# Mutating a minibinder against TsaE

The target is the tRNA threonylcarbamoyladenosine biosynthesis protein TsaE from the Parcubacteria group.

Target sequence: MQTTTHSLEEFSSEARRIASGLKASPDHATIVALSGDLGAGKTTFVQQVAAYFGIPESVTSPTFVIEKVYQLPNVGHPMSYTGLKLLIHIDAYRLKSSHDLKILGWPELIAEPSNLILIEWPERVAEAIPPQAIRISIEHIDAETRGITIVQ

Starting binder: GIKEVKKELKKRLKQLKKDIKRDSRKFKKMVEKLEEELEEVDDGDDAEDTLDLILQGLITAYEVLKDSINFDVESVANWAAEQIKKLQ

Here is the predicted structure of the unmutated complex.
């Protein structure tokens, strides 16, 4: 399924629509694997998903930080029905192999059903990405236009 | 340098492992993995990159455990950032 967005507002709405379908699995973390070239909008997508779940601080991707954990609010909000407790943002761009991801705690993180994991550059660690991961490709078409493909 | 960061990381990992509750067995494995990787670090070309990963893994372990352990995660993150600067 491909969606073309023609503004930041449309892109943000599509990201939030996708986020509204995310909920905990009984056996494993919910994993969203985000592909796309540098500058395609992967980090902006993460920011919109985080905002949807009510994370109060700004989500940033500092140059040397690879992995960041956010606590999801659980006060009387619709998010409490999802079963998700943590949002974990990983940027795999600088990782050399799936071994590096293991150092960061990947086996333990993916085994936890209340984790929502958003990983950028999954191609760098392809062997570590489970087949049940939700794969999303973001294509830069022009300055304001993006293509968003959900591969299931 | 590398020797100084490695020594401080070893001390911090040992303390974190002592603070982990019995119910946090999954995350105790995270800390033990970091200890194993740290022992493998030498003076090779990849040492700085590996120490950087271990420092980030330590921050992750604290973030995941902060409700189980009464830690000031911001303080740990600031300390880790200083260690990363020593590698440069």
């Amino acid at each position: 399924m491909q969606t073309t967005t023609h503004s930041l507002e449309e892109f943000s709405s599509e990201a939030r629509r996708i986020a509204s379908g995310l909920k905990a699995s009984p056996d494993h973390a919910t994993i969203v694997a985000l592909s796309g070239d540098l500058g395609a909008g992967k980090t902006t997508f993460v920011q919109q998903v985080a905002a949807y779940f009510g994370i109060p601080e700004s989500v940033t991707s500092p140059t040397f930080v690879i992995e960041k954990v956010y606590q999801l609010p659980n006060v009387g909000h619709p998010m409490s029905y999802t079963g998700l407790k943590l949002l974990i943002h990983i940027d795999a761009y600088r990782l050399k192999s799936s071994h590096d991801l293991k150092i960061l705690g990947w086996p333990e993180l993916i085994a936890e059903p209340s984790n929502l994991i958003l990983i950028e550059w999954p191609e760098r660690v392809a062997e570590a990405i489970p087949p049940q991961a939700i794969r999303i490709s973001i294509e830069h078409i022009d300055a304001e236009t993006r293509g968003i493909t959900i591969v299931q | 340098g590398i020797k100084e960061v490695k020594k401080e990381l070893k001390k911090r990992l040992k303390q974190l492992k002592k603070d982990i509750k019995r119910d946090s067995r999954k995350f105790k494995k995270m800390v033990e993995k970091l200890e194993e990787e740290l022992e493998e670090v030498d003076d090779g070309d990849d040492a700085e990159d590996t120490l950087d990963l271990i420092l980030q893994g330590l921050i992750t372990a604290y973030e995941v455990l902060k409700d189980s352990i009464n830690f000031d995660v911001e303080s740990v993150a600031n300390w880790a950032a200083e260690q990363i600067k020593k590698l440069q």

Every structure and outcome here comes from computational prediction, with nothing measured in the laboratory.

1. What does M30R, in the binder's first helix, do to the starting design? Result: a predicted gain. Methionine only rests against target E108, whereas arginine keeps that contact and hydrogen-bonds to the backbone of target I103. The new bond probably outweighs the losses elsewhere, including binder K26's salt bridge to target E112. This mutant becomes the incumbent, the best design so far and the base for further mutations.

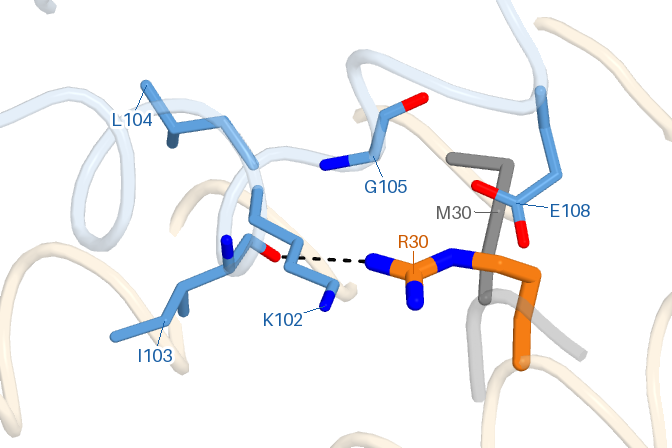
M30R beside target I103 and E108, with the old side chain gray, the new one orange and target residues blue. Here and below, any dashes link polar atoms that lie close in one sampled model; the text goes by what most predictions agree on, which may be fewer bonds.

2. How does E37D, further along helix 1, compare? Result: computed binding is about the same, so the incumbent stays. The shorter acid still touches target I103 but loses its hydrogen bond to target H99. That bond may matter little, or the return of binder K26's salt bridge may compensate.

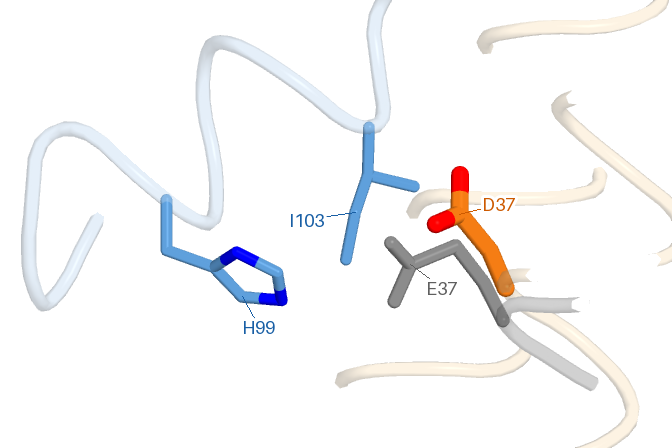
E37D with target H99 and I103.

3. What follows from L53A/Q56S/V64L in helix 2? Result: a large predicted loss. In the incumbent, L53 lies against target D100, I103 and L104, Q56 bonds to the backbone of target I66 and E67, and V64 meets target V69 and L86. Shortening the first two plausibly removes packing and reach, but the mutant cannot be placed reliably, so its contacts are unknown.

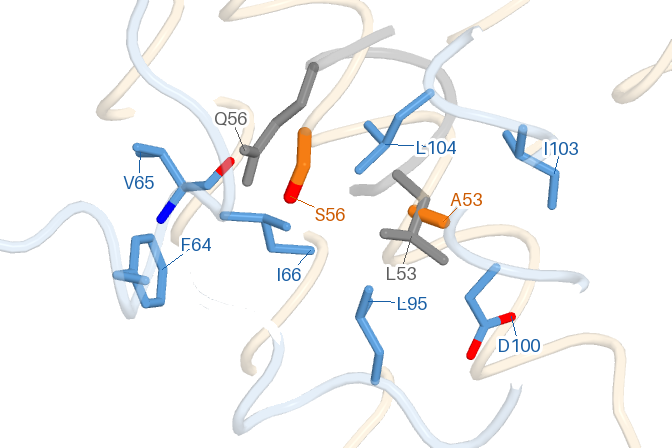
Q56S and L53A near target I66, D100, I103 and L104.

4. And D49N/G57N/V64T, in the same helix? Result: binding is predicted to be weaker, and the pose is too uncertain to read. The mutations remove the charge that pairs with target K96, add bulk near target I103 and L104, and put a hydroxyl where valine meets nonpolar target V69 and L86. Any of these could be responsible.

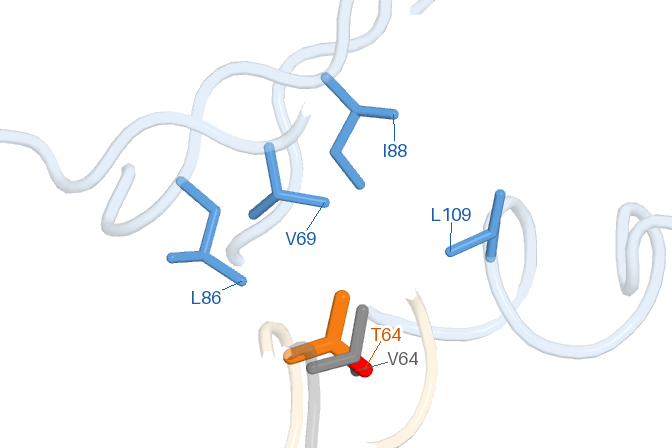
V64T near target V69 and L86.

5. Where does R30K/K33T/D52N leave the binder? Result: no appreciable predicted change, and the incumbent stands. In helix 1, K30 bonds to the backbone of target K102 as well as I103, while T33 gives up the salt bridge to target E108. Position 52, in helix 2, stays marginal. Lysine seems able to stand in for arginine, though opposing effects could be cancelling.

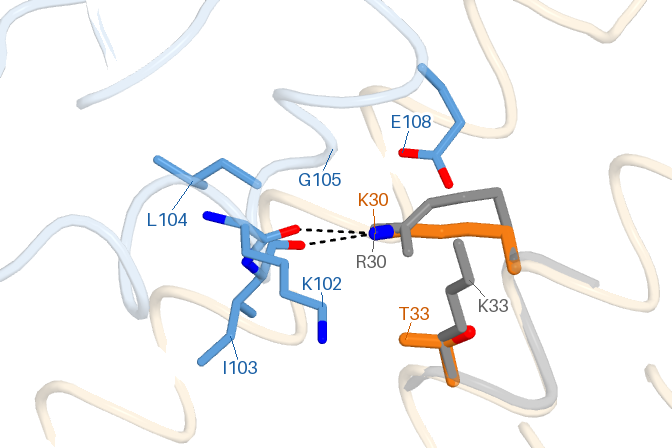
R30K and K33T beside target K102, I103 and E108.

6. What is the effect of D67Q in helix 2? Result: computed binding goes up sharply. Aspartate makes no lasting contact, but glutamine lies along target V69, Y70 and Q71 and hydrogen-bonds to the backbone of V69 and Q71. Binder N70 now engages target Q71 too. A longer, neutral amide that both donates and accepts hydrogen bonds appears well suited to this strand. The mutant becomes the incumbent.

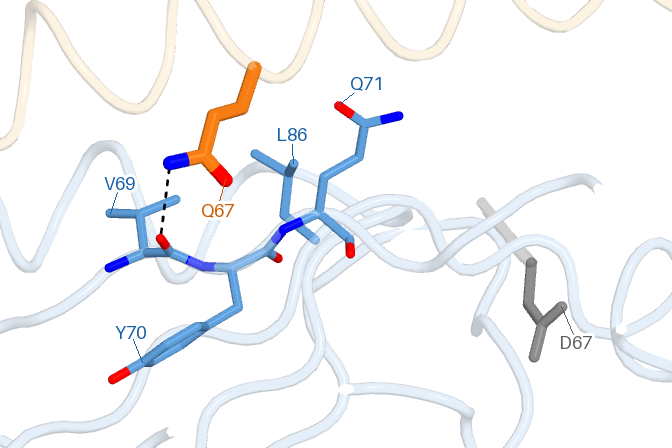
D67Q with target V69, Y70 and Q71, the old binder laid onto the new pose.

7. How does K26M/N70G/A77Q, spanning both helices, fare? Result: it is predicted to bind far more weakly. M26 trades a salt bridge with target E112 for packing on target E108, L109 and E112. G70 loses the bond to target Q71, and position 77 remains out of contact. The pose shifts, breaking hydrogen bonds from binder R30, E37 and T60. Glycine may also loosen helix 2, but no single cause is isolated.

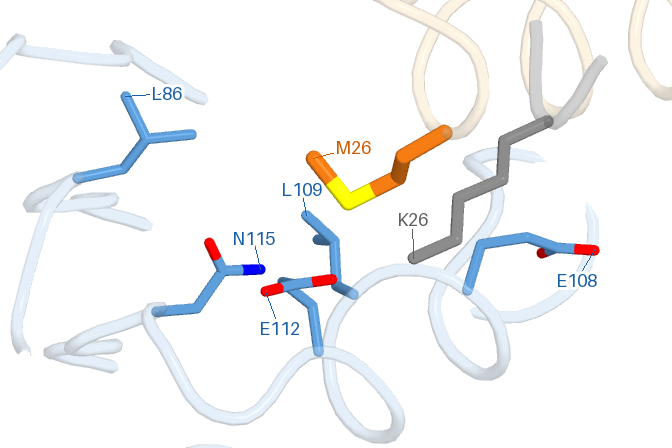
K26M near target E108, L109 and E112.

8. What about R22S/E37P/N70D? Result: the set is expected to hurt badly. S22 removes a positive charge near target K85, which ought to be favorable. However, P37 loses the bond to target H99 and probably strains helix 1, while D70 lets go of target Q71. Binder Q67 also separates from target V69. Since E37D is tolerated, the H99 bond alone is an unlikely explanation.

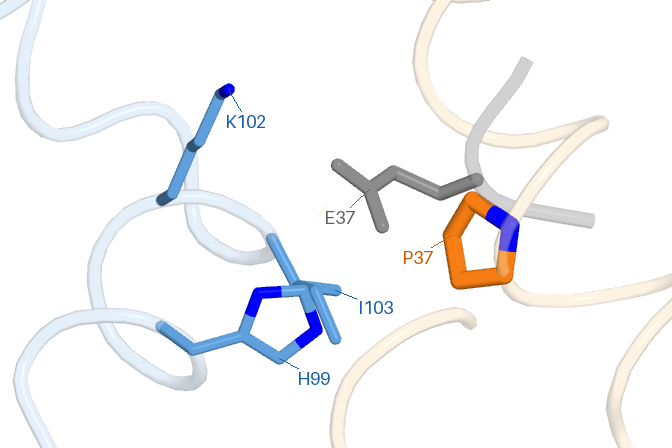
E37P with target H99 and I103.

9. Does E74D, in helix 2, change anything? Result: computed binding goes down. Either acid hydrogen-bonds to target Q71, but with aspartate, binder N70 loses its hold on that same residue. Glutamate's extra length may let both side chains reach it together.

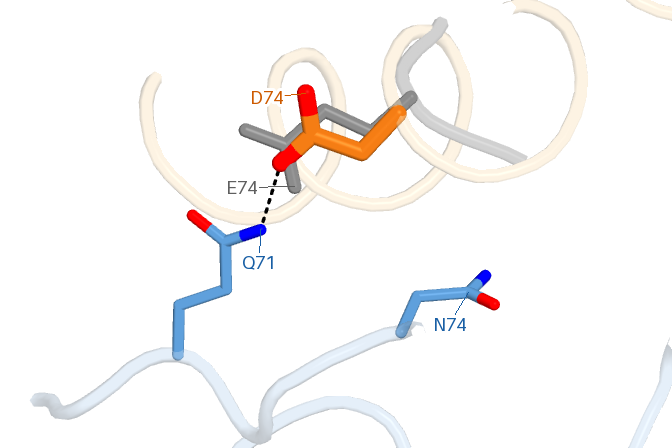
E74D beside target Q71 and N74.

10. What happens with K26V in helix 1? Result: a predicted loss. Valine gives up the salt bridge to target E112 and finds no lasting contact of its own. Mutant 1 improves despite losing that same bridge, so the contacts are an incomplete explanation. Valine's poor fit in helices may contribute.

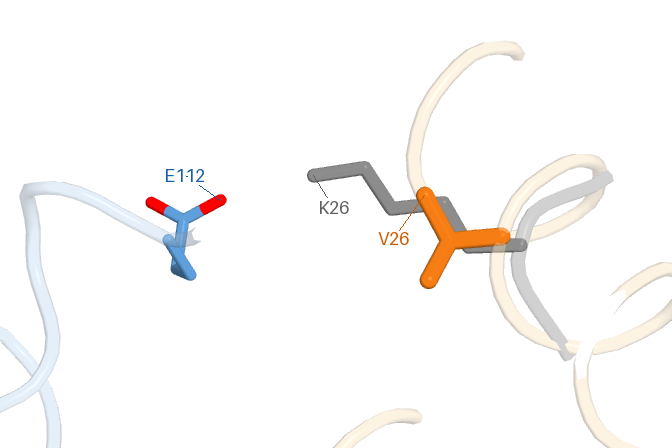
K26V with target E112.

11. How does helix 2 take L53F/I54S/Q67R? Result: the mutant is predicted to bind worse. F53 extends leucine's packing to target I66 and L95, and position 54 still only grazes target I103. R67 gains a salt bridge to target E57 but drops the bond to target Q71's backbone, while binder F71 loses its backbone bond to target N74. The new contacts evidently do not offset the costs, whichever mutation causes them.

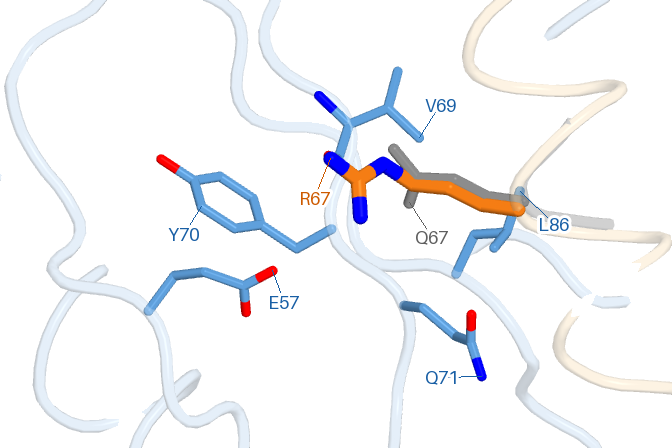
Q67R near target E57, V69, Y70 and Q71.

12. What does E63I do in helix 2? Result: computed binding falls steeply. Isoleucine touches target V69 just as glutamate does, and looks like a natural partner for it. Yet binder Q67 loses its contact with target Y70 and its bond to target Q71's backbone, and binder N70 no longer packs on Q71. The branched side chain may disturb how the helix sits along the strand.

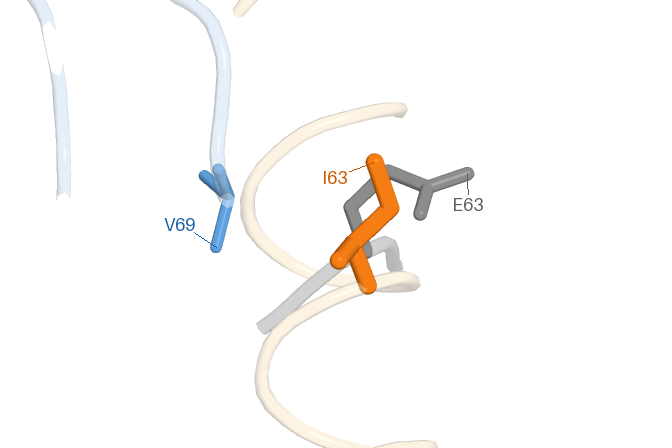
E63I with target V69.

13. What comes of R30Y/E63L/F71G? Result: a large predicted loss. Y30 keeps the bond to target I103's backbone but packs on target G105 instead of E108. In helix 2, L63 leaves target V69, and G71 sheds the ring that lies against target Q71, L72, N74 and K85. Binder Q67 loses the same contacts as with E63I, which implicates position 63, though losing the ring could also be costly.

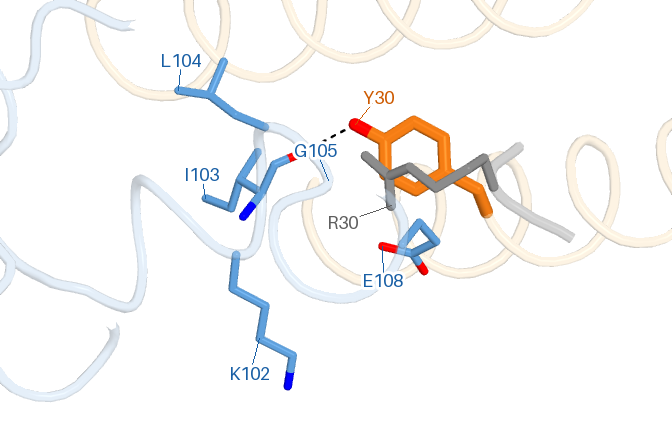
R30Y beside target I103, G105 and E108.

14. How does K33I/L34K/E74Y compare? Result: it is predicted to bind much worse. In helix 1, I33 cannot keep the salt bridge to target E108. K34, replacing a leucine that hardly meets the target, bonds to target I103's backbone as binder R30 loses that bond, suggesting competition. In helix 2, Y74 abandons target Q71. The individual effects cannot be separated.

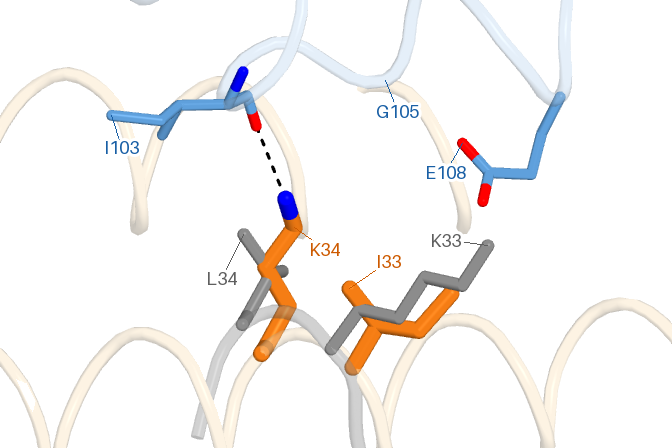
L34K and K33I near target I103 and E108.

15. What is the outcome of D23Y/R25K/K26M in helix 1? Result: the mutant is predicted to bind more tightly and becomes the incumbent. Y23 hydrogen-bonds to target K85, where aspartate has no lasting contact, and position 25 stays away from the target. M26 merely brushes target E112, which pairs with binder R22 in this design. Binder Q56 regains its bond to target E67's backbone. Tyrosine's reach is a plausible, unproven cause. K26M also appears in mutant 7, so it does not decide the outcome alone.

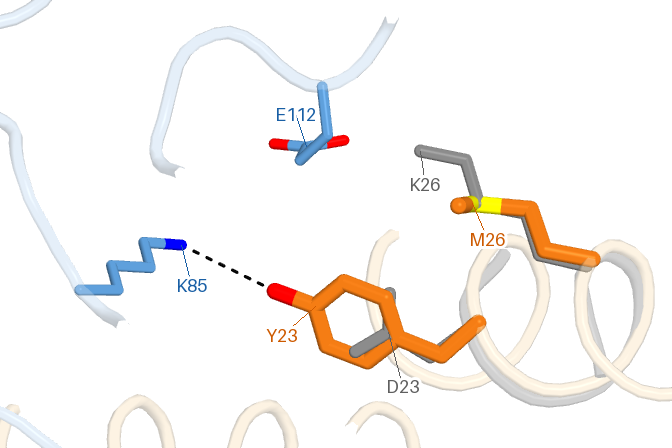
K26M and D23Y with target K85 and E112.

16. What does K17R/K28G/S68I do? Result: computed binding goes down. Positions 17 and 28 make no lasting target contact before or after, though glycine may weaken helix 1. In helix 2, I68 packs on target K85 and L86, where serine only grazes L86. Meanwhile, bonds from binder R22, Y23 and Q56 disappear.

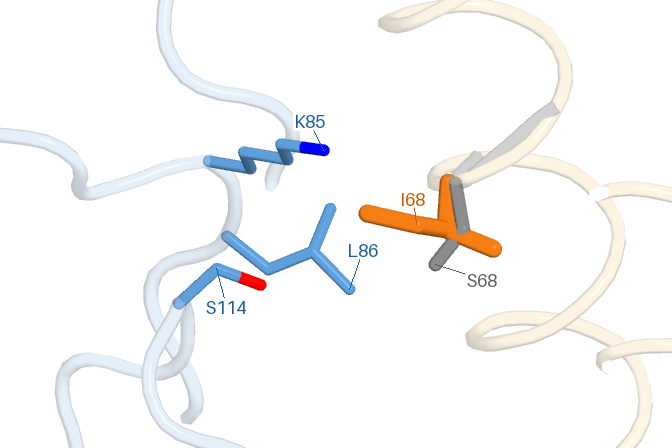
S68I, within the triple mutant, near target K85 and L86.

17. And S68I by itself? Result: it is expected to hurt. Isoleucine again packs on target K85 and L86, but binder V64 loses target L86, and binder Q56 loses target L104 and its bond to E67. The added bulk appears to displace useful neighbors, which could also account for mutant 16.

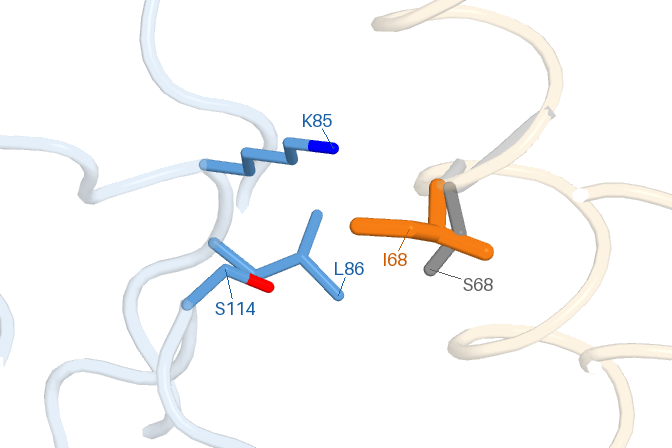
S68I alone, near target K85 and L86.

18. How does R22K/D46E/L53V fare? Result: a predicted loss. K22, in helix 1, no longer forms a salt bridge with target E112, and E46, in helix 2, touches target K96 without forming one. V53 keeps leucine's partners with a smaller side chain. Preserving charge evidently need not preserve an ion pair, although the blame cannot be divided.

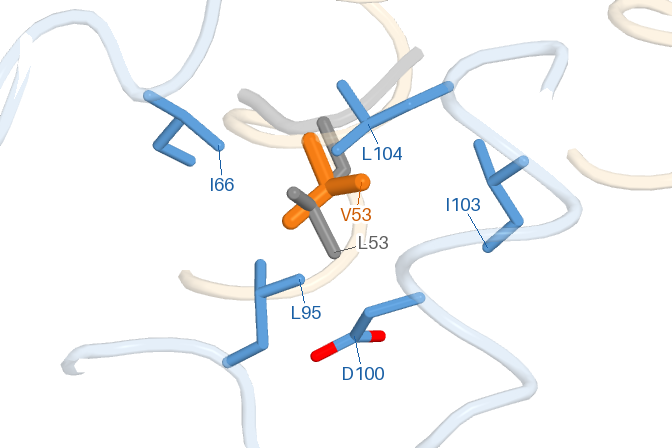
L53V near target D100, I103 and L104.

The best design overall is mutant 15, which carries D23Y/R25K/K26M/M30R/D67Q. It is predicted to bind far better than the starting binder, and its interface is modelled with confidence.

Final binder: GIKEVKKELKKRLKQLKKDIKRYSKMFKKRVEKLEEELEEVDDGDDAEDTLDLILQGLITAYEVLKQSINFDVESVANWAAEQIKKLQ

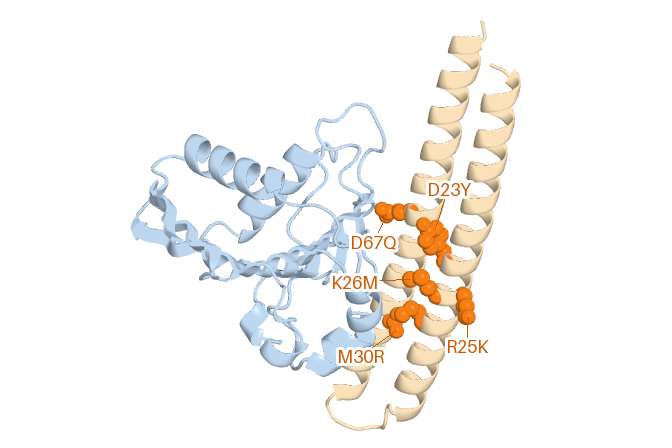
The whole final complex, with the target pale blue, the binder pale orange and side chains that differ from the start as orange spheres.

The predictions favor a binder that follows the target's strand from E67 to Q71 with well-placed polar side chains. Glutamine at binder position 67 has the strongest support, and single mutations also favor glutamate at 63 and 74 and a small residue, serine, at 68. Binder Q56, T60 and N70 add hydrogen bonds along this stretch, with V64 and F71 packing beside it.

Around target I103, the predictions favor a long, positive hydrogen-bond donor at binder position 30, with leucine at 53 and either acid at 37. The best design also pairs binder R22 with target E112, K33 with target E108, D46 and D49 with target K96, and Y23 and D72 with target K85, although none of these binder residues is tested alone.

The changes to avoid are isoleucine at binder position 63 or 68, aspartate at 74 and valine at 26. Glycine or proline within the helices is suspect too, though seen only in combined mutants. Above all, the predictions discourage new contacts that come at the expense of the hydrogen bonds around target Q71.